# Shaping an antibody against a Lactococcus DUF771 protein

The target is a DUF771 domain-containing protein from Lactococcus: MEQQMLTAQVTLVIPEDKVLIDKVEYQELKKSHLVTIDSMQEFCSYAGWSPDTMTKILLKPSIRNSIDIERNEEGWAYYGLGQGNHWWFLAEQAMDFIKNDLKKYIGK

The starting antibody Fv, with heavy (HC) and light (LC) chains each numbered sequentially: VH: QVQLQQSGPELVKPGASVKISCKASGYIFPFSHASWVKQRPGEGPEWIGRIYLPKGDTSSTGKFKDKATLTADKSSNTAYIHLSSLTSEDSAVYFCARWDNVLNTSYWGQGTTLTVSS VL: DIQMTQSPASLSASVGEAVTITCRLSENADNYLAWYQQKQGKSPQLLVYRASKLAEGVPSRFSGSGSGTQFSLKINSLQPEDFGTYYCQHTLSDILTFGGGTKLEIK

Structure prediction before any mutation:
């Protein structure tokens, strides 16, 4: 197994038991183990959509202006357009988008 | 813990320029933005503009496009606002703010009081 | 620029009461609206982002709702520390306009 990141690197297996940590410690752990989805192909695998379909949707100005990390301070998608760039996503927001928001854009 | 530390108060004459700094201590996700906000006494906050730190791209309202220039130094994790051709209308507290898109929270500087007196 | 209208402009209420503050926008913001609290002499403090998500450490008596062009902030069971001024902010895209504010005074 070359790379395992829930994370694109979840460095934690879900413990058999719960752990008790304070909120500050949890936030520092979250920052130090940033979880990303590191390709359009991986993102699409969670959504069940083709990369071509997903790219078309994410390029719509209304969607891009809200999710593009470069255009919206609350953004979570890095648009891998142009030479030397590839798509990546902040995993928590990306999975939330798939779960709760993606269907709003079907057929648009 | 993240803190935004702004440079100290400024007292300047009309027509001068001033540069206010905002330095972050602690870690903020580098693919993020910094905003600047003006607030005159007894008034609400007025958003000036923001800068995308990795590339230095900026956006601002039309009111501030000729008044304010936003820059940043990634290596020192510091954002700057340069205010030019100052008048008494520029007297205000200026805040910097940064959004943390990993933790979904904002950090605010303590504010910098600018007084432009003739 | 988006026009943002907060109402009411000011409000008095007693500890234990519930209040609702509204924000109306001239353009659709989907759910990209934030709410801030500002105490006199302090910087704004985030309460709600994405219309309805509570910021870290914000008490559950605060709640945000709405989408599109109409949004509300509700404070249940007011506490003495809730006195201050409340602002909405449009957070969609690259211009992040603030509303005019609602001053909340505790009787």
């Amino acid at each position: 197994m070359e790379q395992q990141m829930l994370t694109a690197q979840v460095t934690l297996v879900i413990p058999e038991d719960k752990v008790l940590i304070d909120k500050v410690e949890y936030q520092e752990l979250k920052k130090s183990h940033l979880v990303t989805i590191d390709s359009m192909q991986e993102f699409c695998s969670y959504a069940g959509w083709s990369p071509d379909t997903m790219t078309k949707i994410l390029l719509k100005p209304s969607i891009r202006n809200s999710i593009d990390i470069e255009r919206n301070e609350e953004g979570w998608a890095y648009y891998g357009l142009g030479q030397g760039n590839h798509w990546w996503f902040l995993a928590e927001q990306a999975m939330d988008f798939i779960k709760n928001d993606l269907k709003k854009y079907i057929g648009k | 813990q993240v803190q935004l530390q702004q440079s100290g108060p400024e007292l300047v004459k009309p027509g001068a320029s001033v540069k206010i700094s905002c330095k972050a201590s602690g870690y903020i996700f580098p693919f993020s933005h910094a905003s600047w906000v003006k607030q005159r006494p007894g008034e609400g906050p007025e958003w000036i503009g923001r800068i995308y730190l990795p590339k230095g791209d900026t956006s601002s309202t039309g009111k501030f496009k000729d008044k304010a220039t936003l820059t940043a130094d990634k290596s020192s994790n510091t954002a700057y606002i340069h205010l030019s051709s100052l008048t008494s209308e520029d007297s205000a507290v200026y805040f910097c703010a940064r959004w943390d898109n990993v933790l979904n929270t904002s950090y605010w500087g303590q504010g910098t009081t600018l007084t432009v007196s003739s | 620029d988006i026009q943002m209208t907060q109402s009411p402009a000011s409000l008095s209420a007693s500890v234990g009461e519930a209040v609702t503050i509204t924000c109306r926008l001239s353009e659709n913001a989907d759910n990209y609206l934030a709410w801030y609290q500002q105490k006199q002499g302090k910087s704004p403090q985030l309460l709600v982002y994405r219309a309805s998500k509570l910021a870290e450490g914000v008490p559950s008596r605060f709640s945000g709702s709405g989408s599109g062009t109409q949004f509300s902030l509700k404070i249940n069971s007011l506490q003495p520390e809730d006195f201050g001024t409340y602002y909405c902010q449009h957070t969609l895209s690259d211009i992040l306009t603030f509303g005019g504010g609602t001053k909340l005074e505790i009787k």

All structures and binding effects here are computed rather than measured, and may be mistaken.

## The central loops and their neighbours

Problem: HC N101 hydrogen-bonds to target G75 and Q93 and rests against L90. In which direction does HC N101→Y push binding?

Solution: Sharply downward, by prediction, with no reliable pose. Perhaps the larger ring cannot settle into this version of the interface. The start remains the running best.

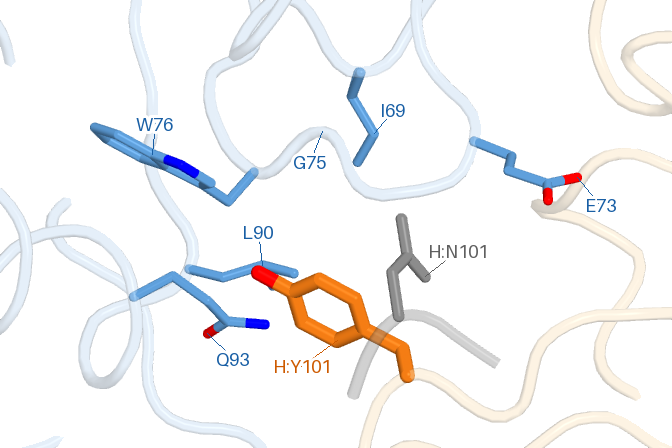
HC N101→Y overlaid on the earlier pose near target G75, L90 and Q93, with the old side chain gray, the new orange and the target blue. Throughout, dashed lines are the polar contacts of just the one model drawn; only those that persist from model to model count as bonds in the text.

Problem: HC S35 grazes target E73, HC R50 hydrogen-bonds to target R71's backbone, LC R50 touches target E74, and HC Y107 has no lasting contact. What is the binding consequence of HC S35→R, R50→D and Y107→I with LC R50→I?

Solution: Greatly reduced predicted binding and an uncertain pose, so the set is dropped. Aspartate may be repelled by the target's acidic loop, though no replacement is tested alone.

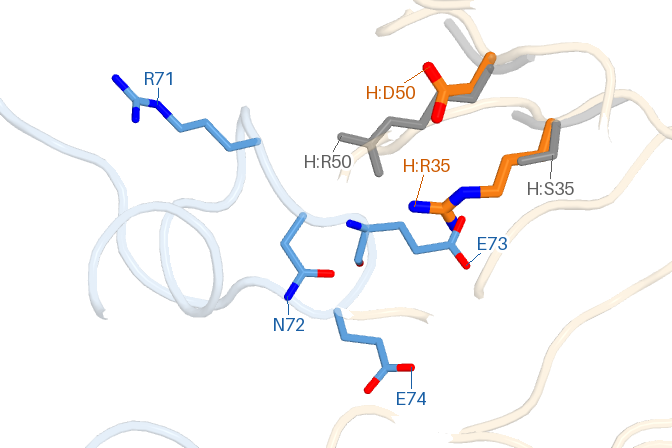
HC R50→D and S35→R overlaid on the earlier pose near target R71, E73 and E74.

Problem: HC F29 lies against target W88 and L90, while target K31 forms a salt bridge with HC D100 and touches HC L103. How do HC F29→I, D100→S and L103→M change binding?

Solution: They erode modelled binding severely and are discarded. No dependable pose emerges; losing an aromatic contact and a charge pair together may be too costly.

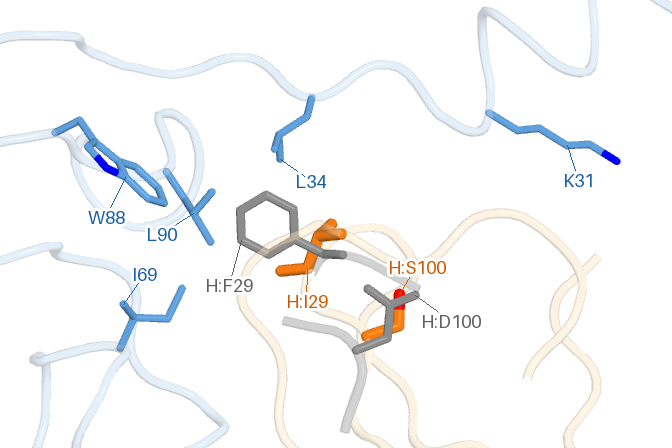
HC F29→I and D100→S near target K31, W88 and L90.

Problem: HC Y52 touches target E70, HC N101 bonds to target G75 and Q93, and HC N104 brushes target Q93. Would a variant with HC Y52→R, N101→L and N104→T bind weaker than the running best, or stronger?

Solution: Much weaker, the prediction says, and it is set aside. The pose is unresolved, but leucine's inability to form side-chain hydrogen bonds could contribute.

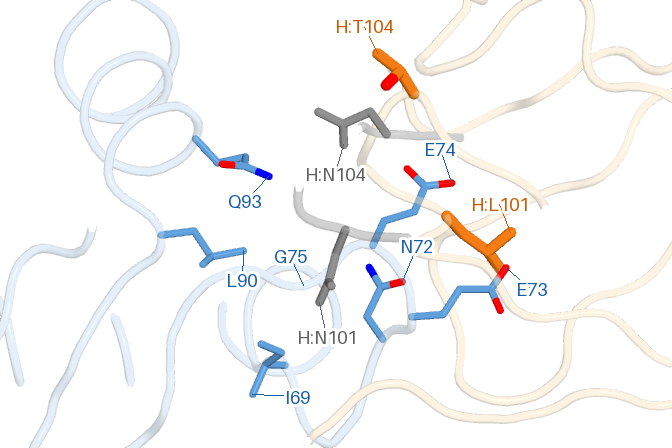
HC N101→L and N104→T overlaid on the earlier pose near target G75, L90 and Q93.

Problem: LC Y32 hydrogen-bonds to target S66's backbone and touches E74, HC L103 meets target K31, and HC Y107 lacks a steady partner. Which way do HC L103→M, HC Y107→L and LC Y32→I move binding?

Solution: Far downward in the model, leaving the start in place. No pose is trustworthy, so blaming the lost LC tyrosine contacts is only a guess.

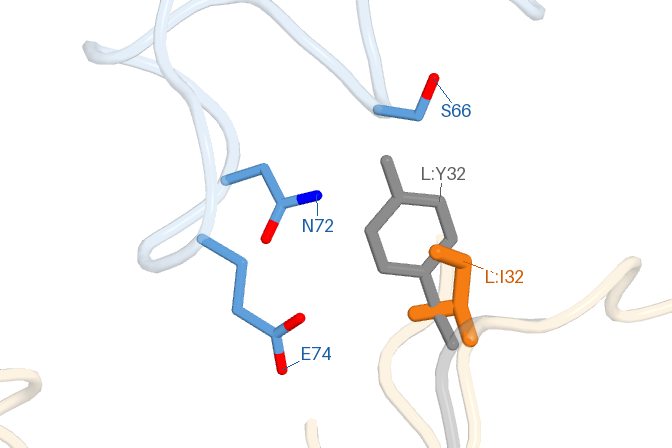
LC Y32→I overlaid on the earlier pose near target S66, N72 and E74.

## Around the target's acidic loop

Problem: HC H33 sits against target E70 and E73. What does HC H33→F mean for binding?

Solution: Enhanced predicted binding, and a new running best. Phenylalanine spans target E70, R71, N72 and E73, while HC L103 gains contact with target K30. The larger ring probably covers this loop more fully.

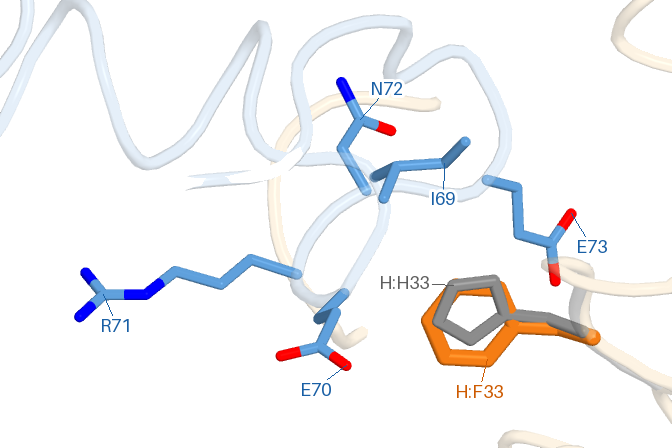
HC H33→F beside target E70, R71, N72 and E73.

Problem: HC Y52 leans on target E70. How does HC Y52→F alter binding?

Solution: It leaves computed binding about as is, so tyrosine stays. Phenylalanine keeps the contact, suggesting that the hydroxyl adds little at this step.

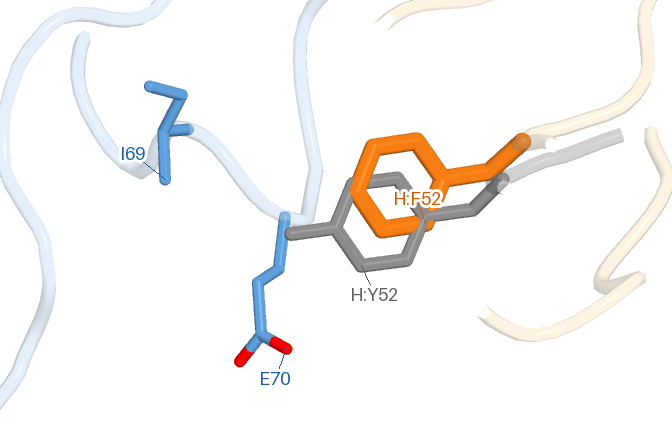
HC Y52→F beside target I69 and E70.

Problem: HC F31 touches target I69 and W88, and HC N101 engages target G75, L90 and Q93. LC L92 and L96 meet target S66 and E73, respectively. Would HC F31→Y and N101→Y with LC L92→N and L96→R weaken binding or strengthen it?

Solution: Strengthen it, by prediction; all four enter the running best. HC Y31 adds target Y78. HC Y101 hydrogen-bonds to the target backbone at E73 and G75, and LC N92 makes a backbone hydrogen bond with target S66. LC R96 bonds to target N72 and forms salt bridges with E73 and E74.

Elsewhere, LC R50 and K53 pair with target D101 and D96, while HC Y27, F29 and K55 each lose a contact. Charge matching plausibly helps, though no replacement can claim the credit. HC N101→Y fared badly alone, so its effect seems to depend on its company.

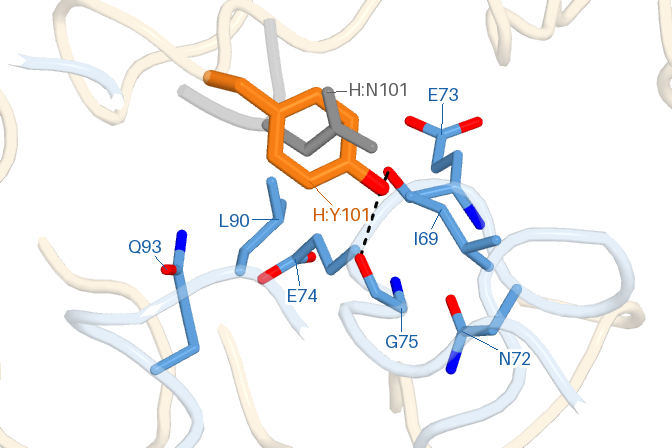
HC N101→Y among target E73, E74, G75 and L90.

## The first loop of each chain

Problem: HC P30 makes no steady target contact. In which direction does HC P30→S push binding?

Solution: Downward, as modelled, so proline stays. Serine makes no steady contact either, leaving the loss unexplained by contacts. Proline may brace the loop between its aromatic neighbours.

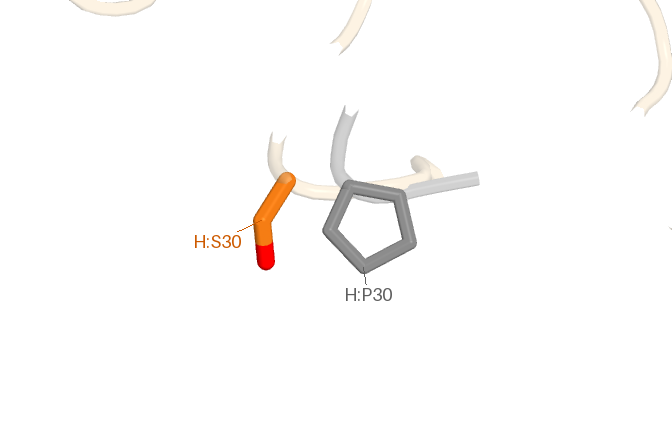
HC P30→S, with no target residue close enough to draw.

Problem: LC Y32 now rests on target S66. What is the binding consequence of LC Y32→H?

Solution: Reduced predicted binding, so tyrosine is retained. Histidine keeps the contact and hydrogen-bonds to target S66, and other contacts appear elsewhere. However, HC Y101 loses its hold on target E74 and G75, which may outweigh those gains.

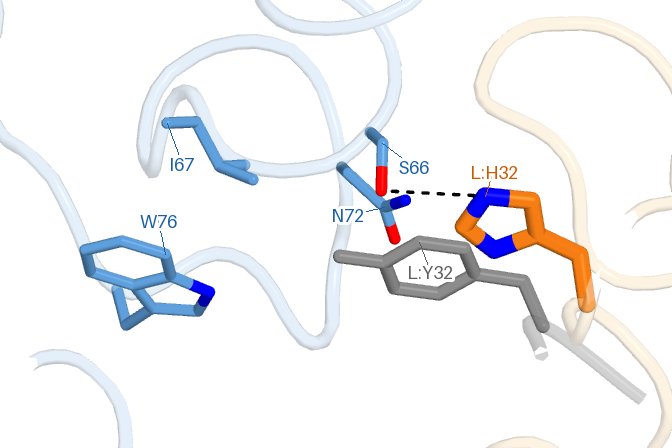
LC Y32→H near target S66, I67 and N72.

Problem: HC Y27 lies against target K31. How does HC Y27→W change binding?

Solution: Expected binding hardly moves, and the running best stands. Tryptophan touches target S32 instead, apparently trading one peripheral contact for another.

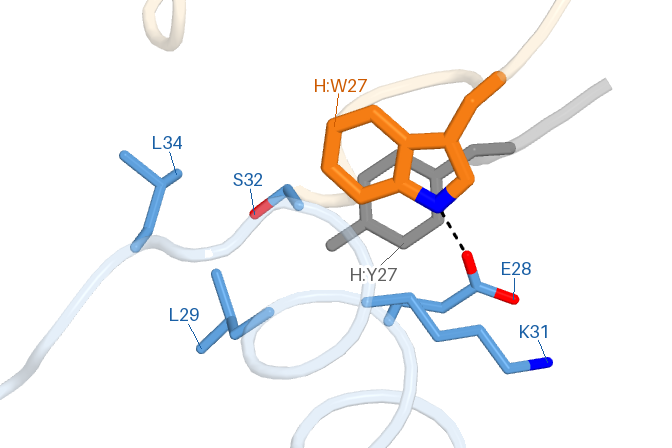
HC Y27→W near target K31, S32 and L34.

## Where both chains meet the acidic loop

Problem: HC R50 now only grazes target R71, LC framework residue Y49 skims target E74, and LC S93 brushes target N65 and N72. Would HC R50→K with LC Y49→F and S93→G bind weaker than the running best, or stronger?

Solution: Stronger, the model suggests, and all three carry forward. HC K50 hydrogen-bonds to target R71's backbone and forms a salt bridge with E73. LC G93 takes over the backbone bond to target S66 from LC N92, LC F49 remains marginal, and HC W99 loses contact with target E73. Lysine's fit and glycine's flexibility could both help.

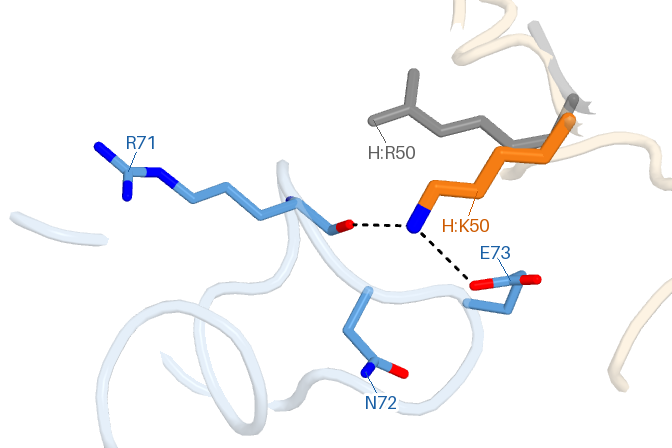
HC R50→K beside target R71, N72 and E73.

Problem: HC F33 covers target E70 through E73, and HC Y101 engages target E73 through G75 and L90. HC V102 touches target K30, K31 and L34, while LC N31 bonds to target D101. Where do HC F33→Q, Y101→N and V102→Q with LC N31→H send binding?

Solution: Steeply downward, by prediction; none is kept. HC Q33 bonds to target I69's backbone but covers only E73. HC N101 retains the backbone bonds without the ring's packing, while HC Q102 and LC H31 scarcely reach the target. New hydrogen bonds seemingly cannot repay the lost packing.

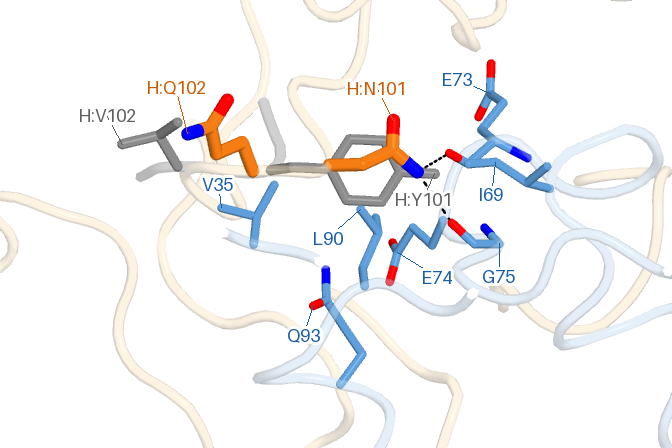
HC Y101→N and V102→Q near target E73, G75, L90 and Q93.

Problem: HC F33, HC K50 and LC R96 converge on target E73 and its neighbours, while LC N92 skims target S66 and N72. What follows for binding from HC F33→H and K50→R with LC N92→L and R96→Q?

Solution: Greatly reduced computed binding, without a credible pose, so the running best holds. Neutral glutamine cannot keep LC R96's salt bridges, which probably compounds the effect of the three reversions.

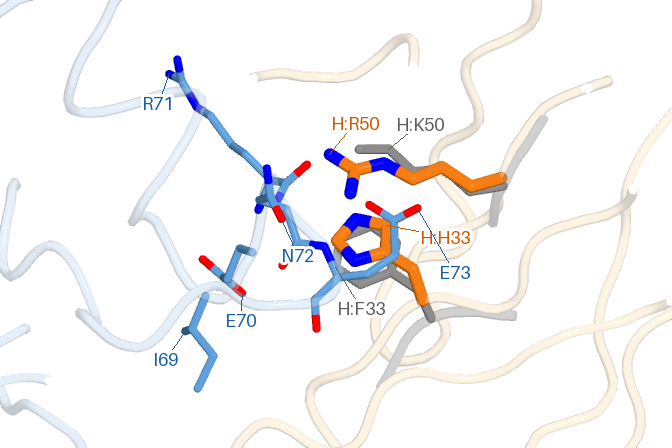
HC F33→H and K50→R overlaid on the earlier pose near target E70 through E73.

Problem: HC F33 covers target E70 through E73, HC K50 holds target R71 and E73, and HC Y101 bonds to target E73 and G75. How do HC F33→H, K50→R and Y101→P change binding?

Solution: They erode predicted binding and are not adopted. HC H33 and R50 bond to the target backbone at I69 and E70, respectively, and HC P101 meets target L90 and Q93. The salt bridges from HC position 50 to target E73 and from LC R96 to target E74 vanish, suggesting a looser grip on the loop.

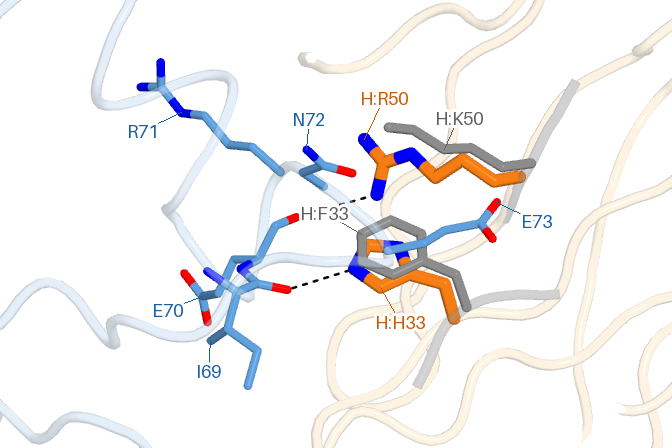
HC F33→H and K50→R near target I69 through E73.

## The whole interface

The overall best comes from step 12 and is predicted to bind far better than the start, in a confidently modelled pose. It carries HC F31→Y, H33→F, R50→K and N101→Y, plus LC Y49→F, L92→N, S93→G and L96→R.

Its sequence: VH: QVQLQQSGPELVKPGASVKISCKASGYIFPYSFASWVKQRPGEGPEWIGKIYLPKGDTSSTGKFKDKATLTADKSSNTAYIHLSSLTSEDSAVYFCARWDYVLNTSYWGQGTTLTVSS VL: DIQMTQSPASLSASVGEAVTITCRLSENADNYLAWYQQKQGKSPQLLVFRASKLAEGVPSRFSGSGSGTQFSLKINSLQPEDFGTYYCQHTNGDIRTFGGGTKLEIK

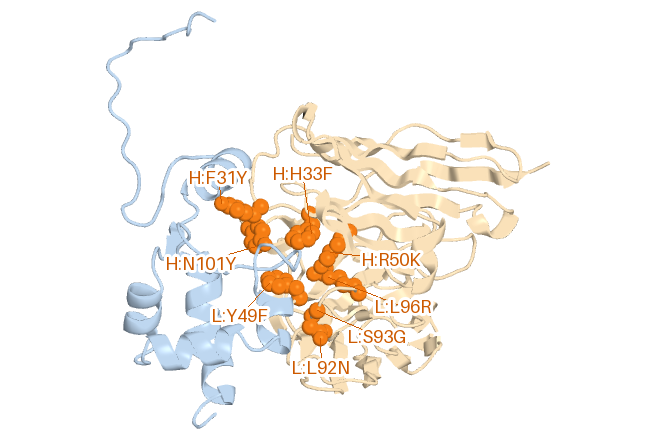
The final complex, with the target pale blue, the binder pale orange and side chains that differ from the start as orange spheres.

The predictions favor surrounding the target's E70 to G75 loop with rings and positive charges: phenylalanine at HC 33, lysine at HC 50, arginine at LC 96 and, in this setting, tyrosine at HC 101. Only the phenylalanine's benefit was isolated. Beyond that loop, the favored design sets HC F29, Y31 and V102 against the target surface around L34, I69, W88 and L90, and pairs LC R50 and K53 with target D101 and D96.

They also favor keeping HC P30 and LC Y32, while tolerating the aromatic swaps tried at HC 27 and 52. They disfavor combinations that remove positive charge near the acidic loop or trade broad packing for polar side chains.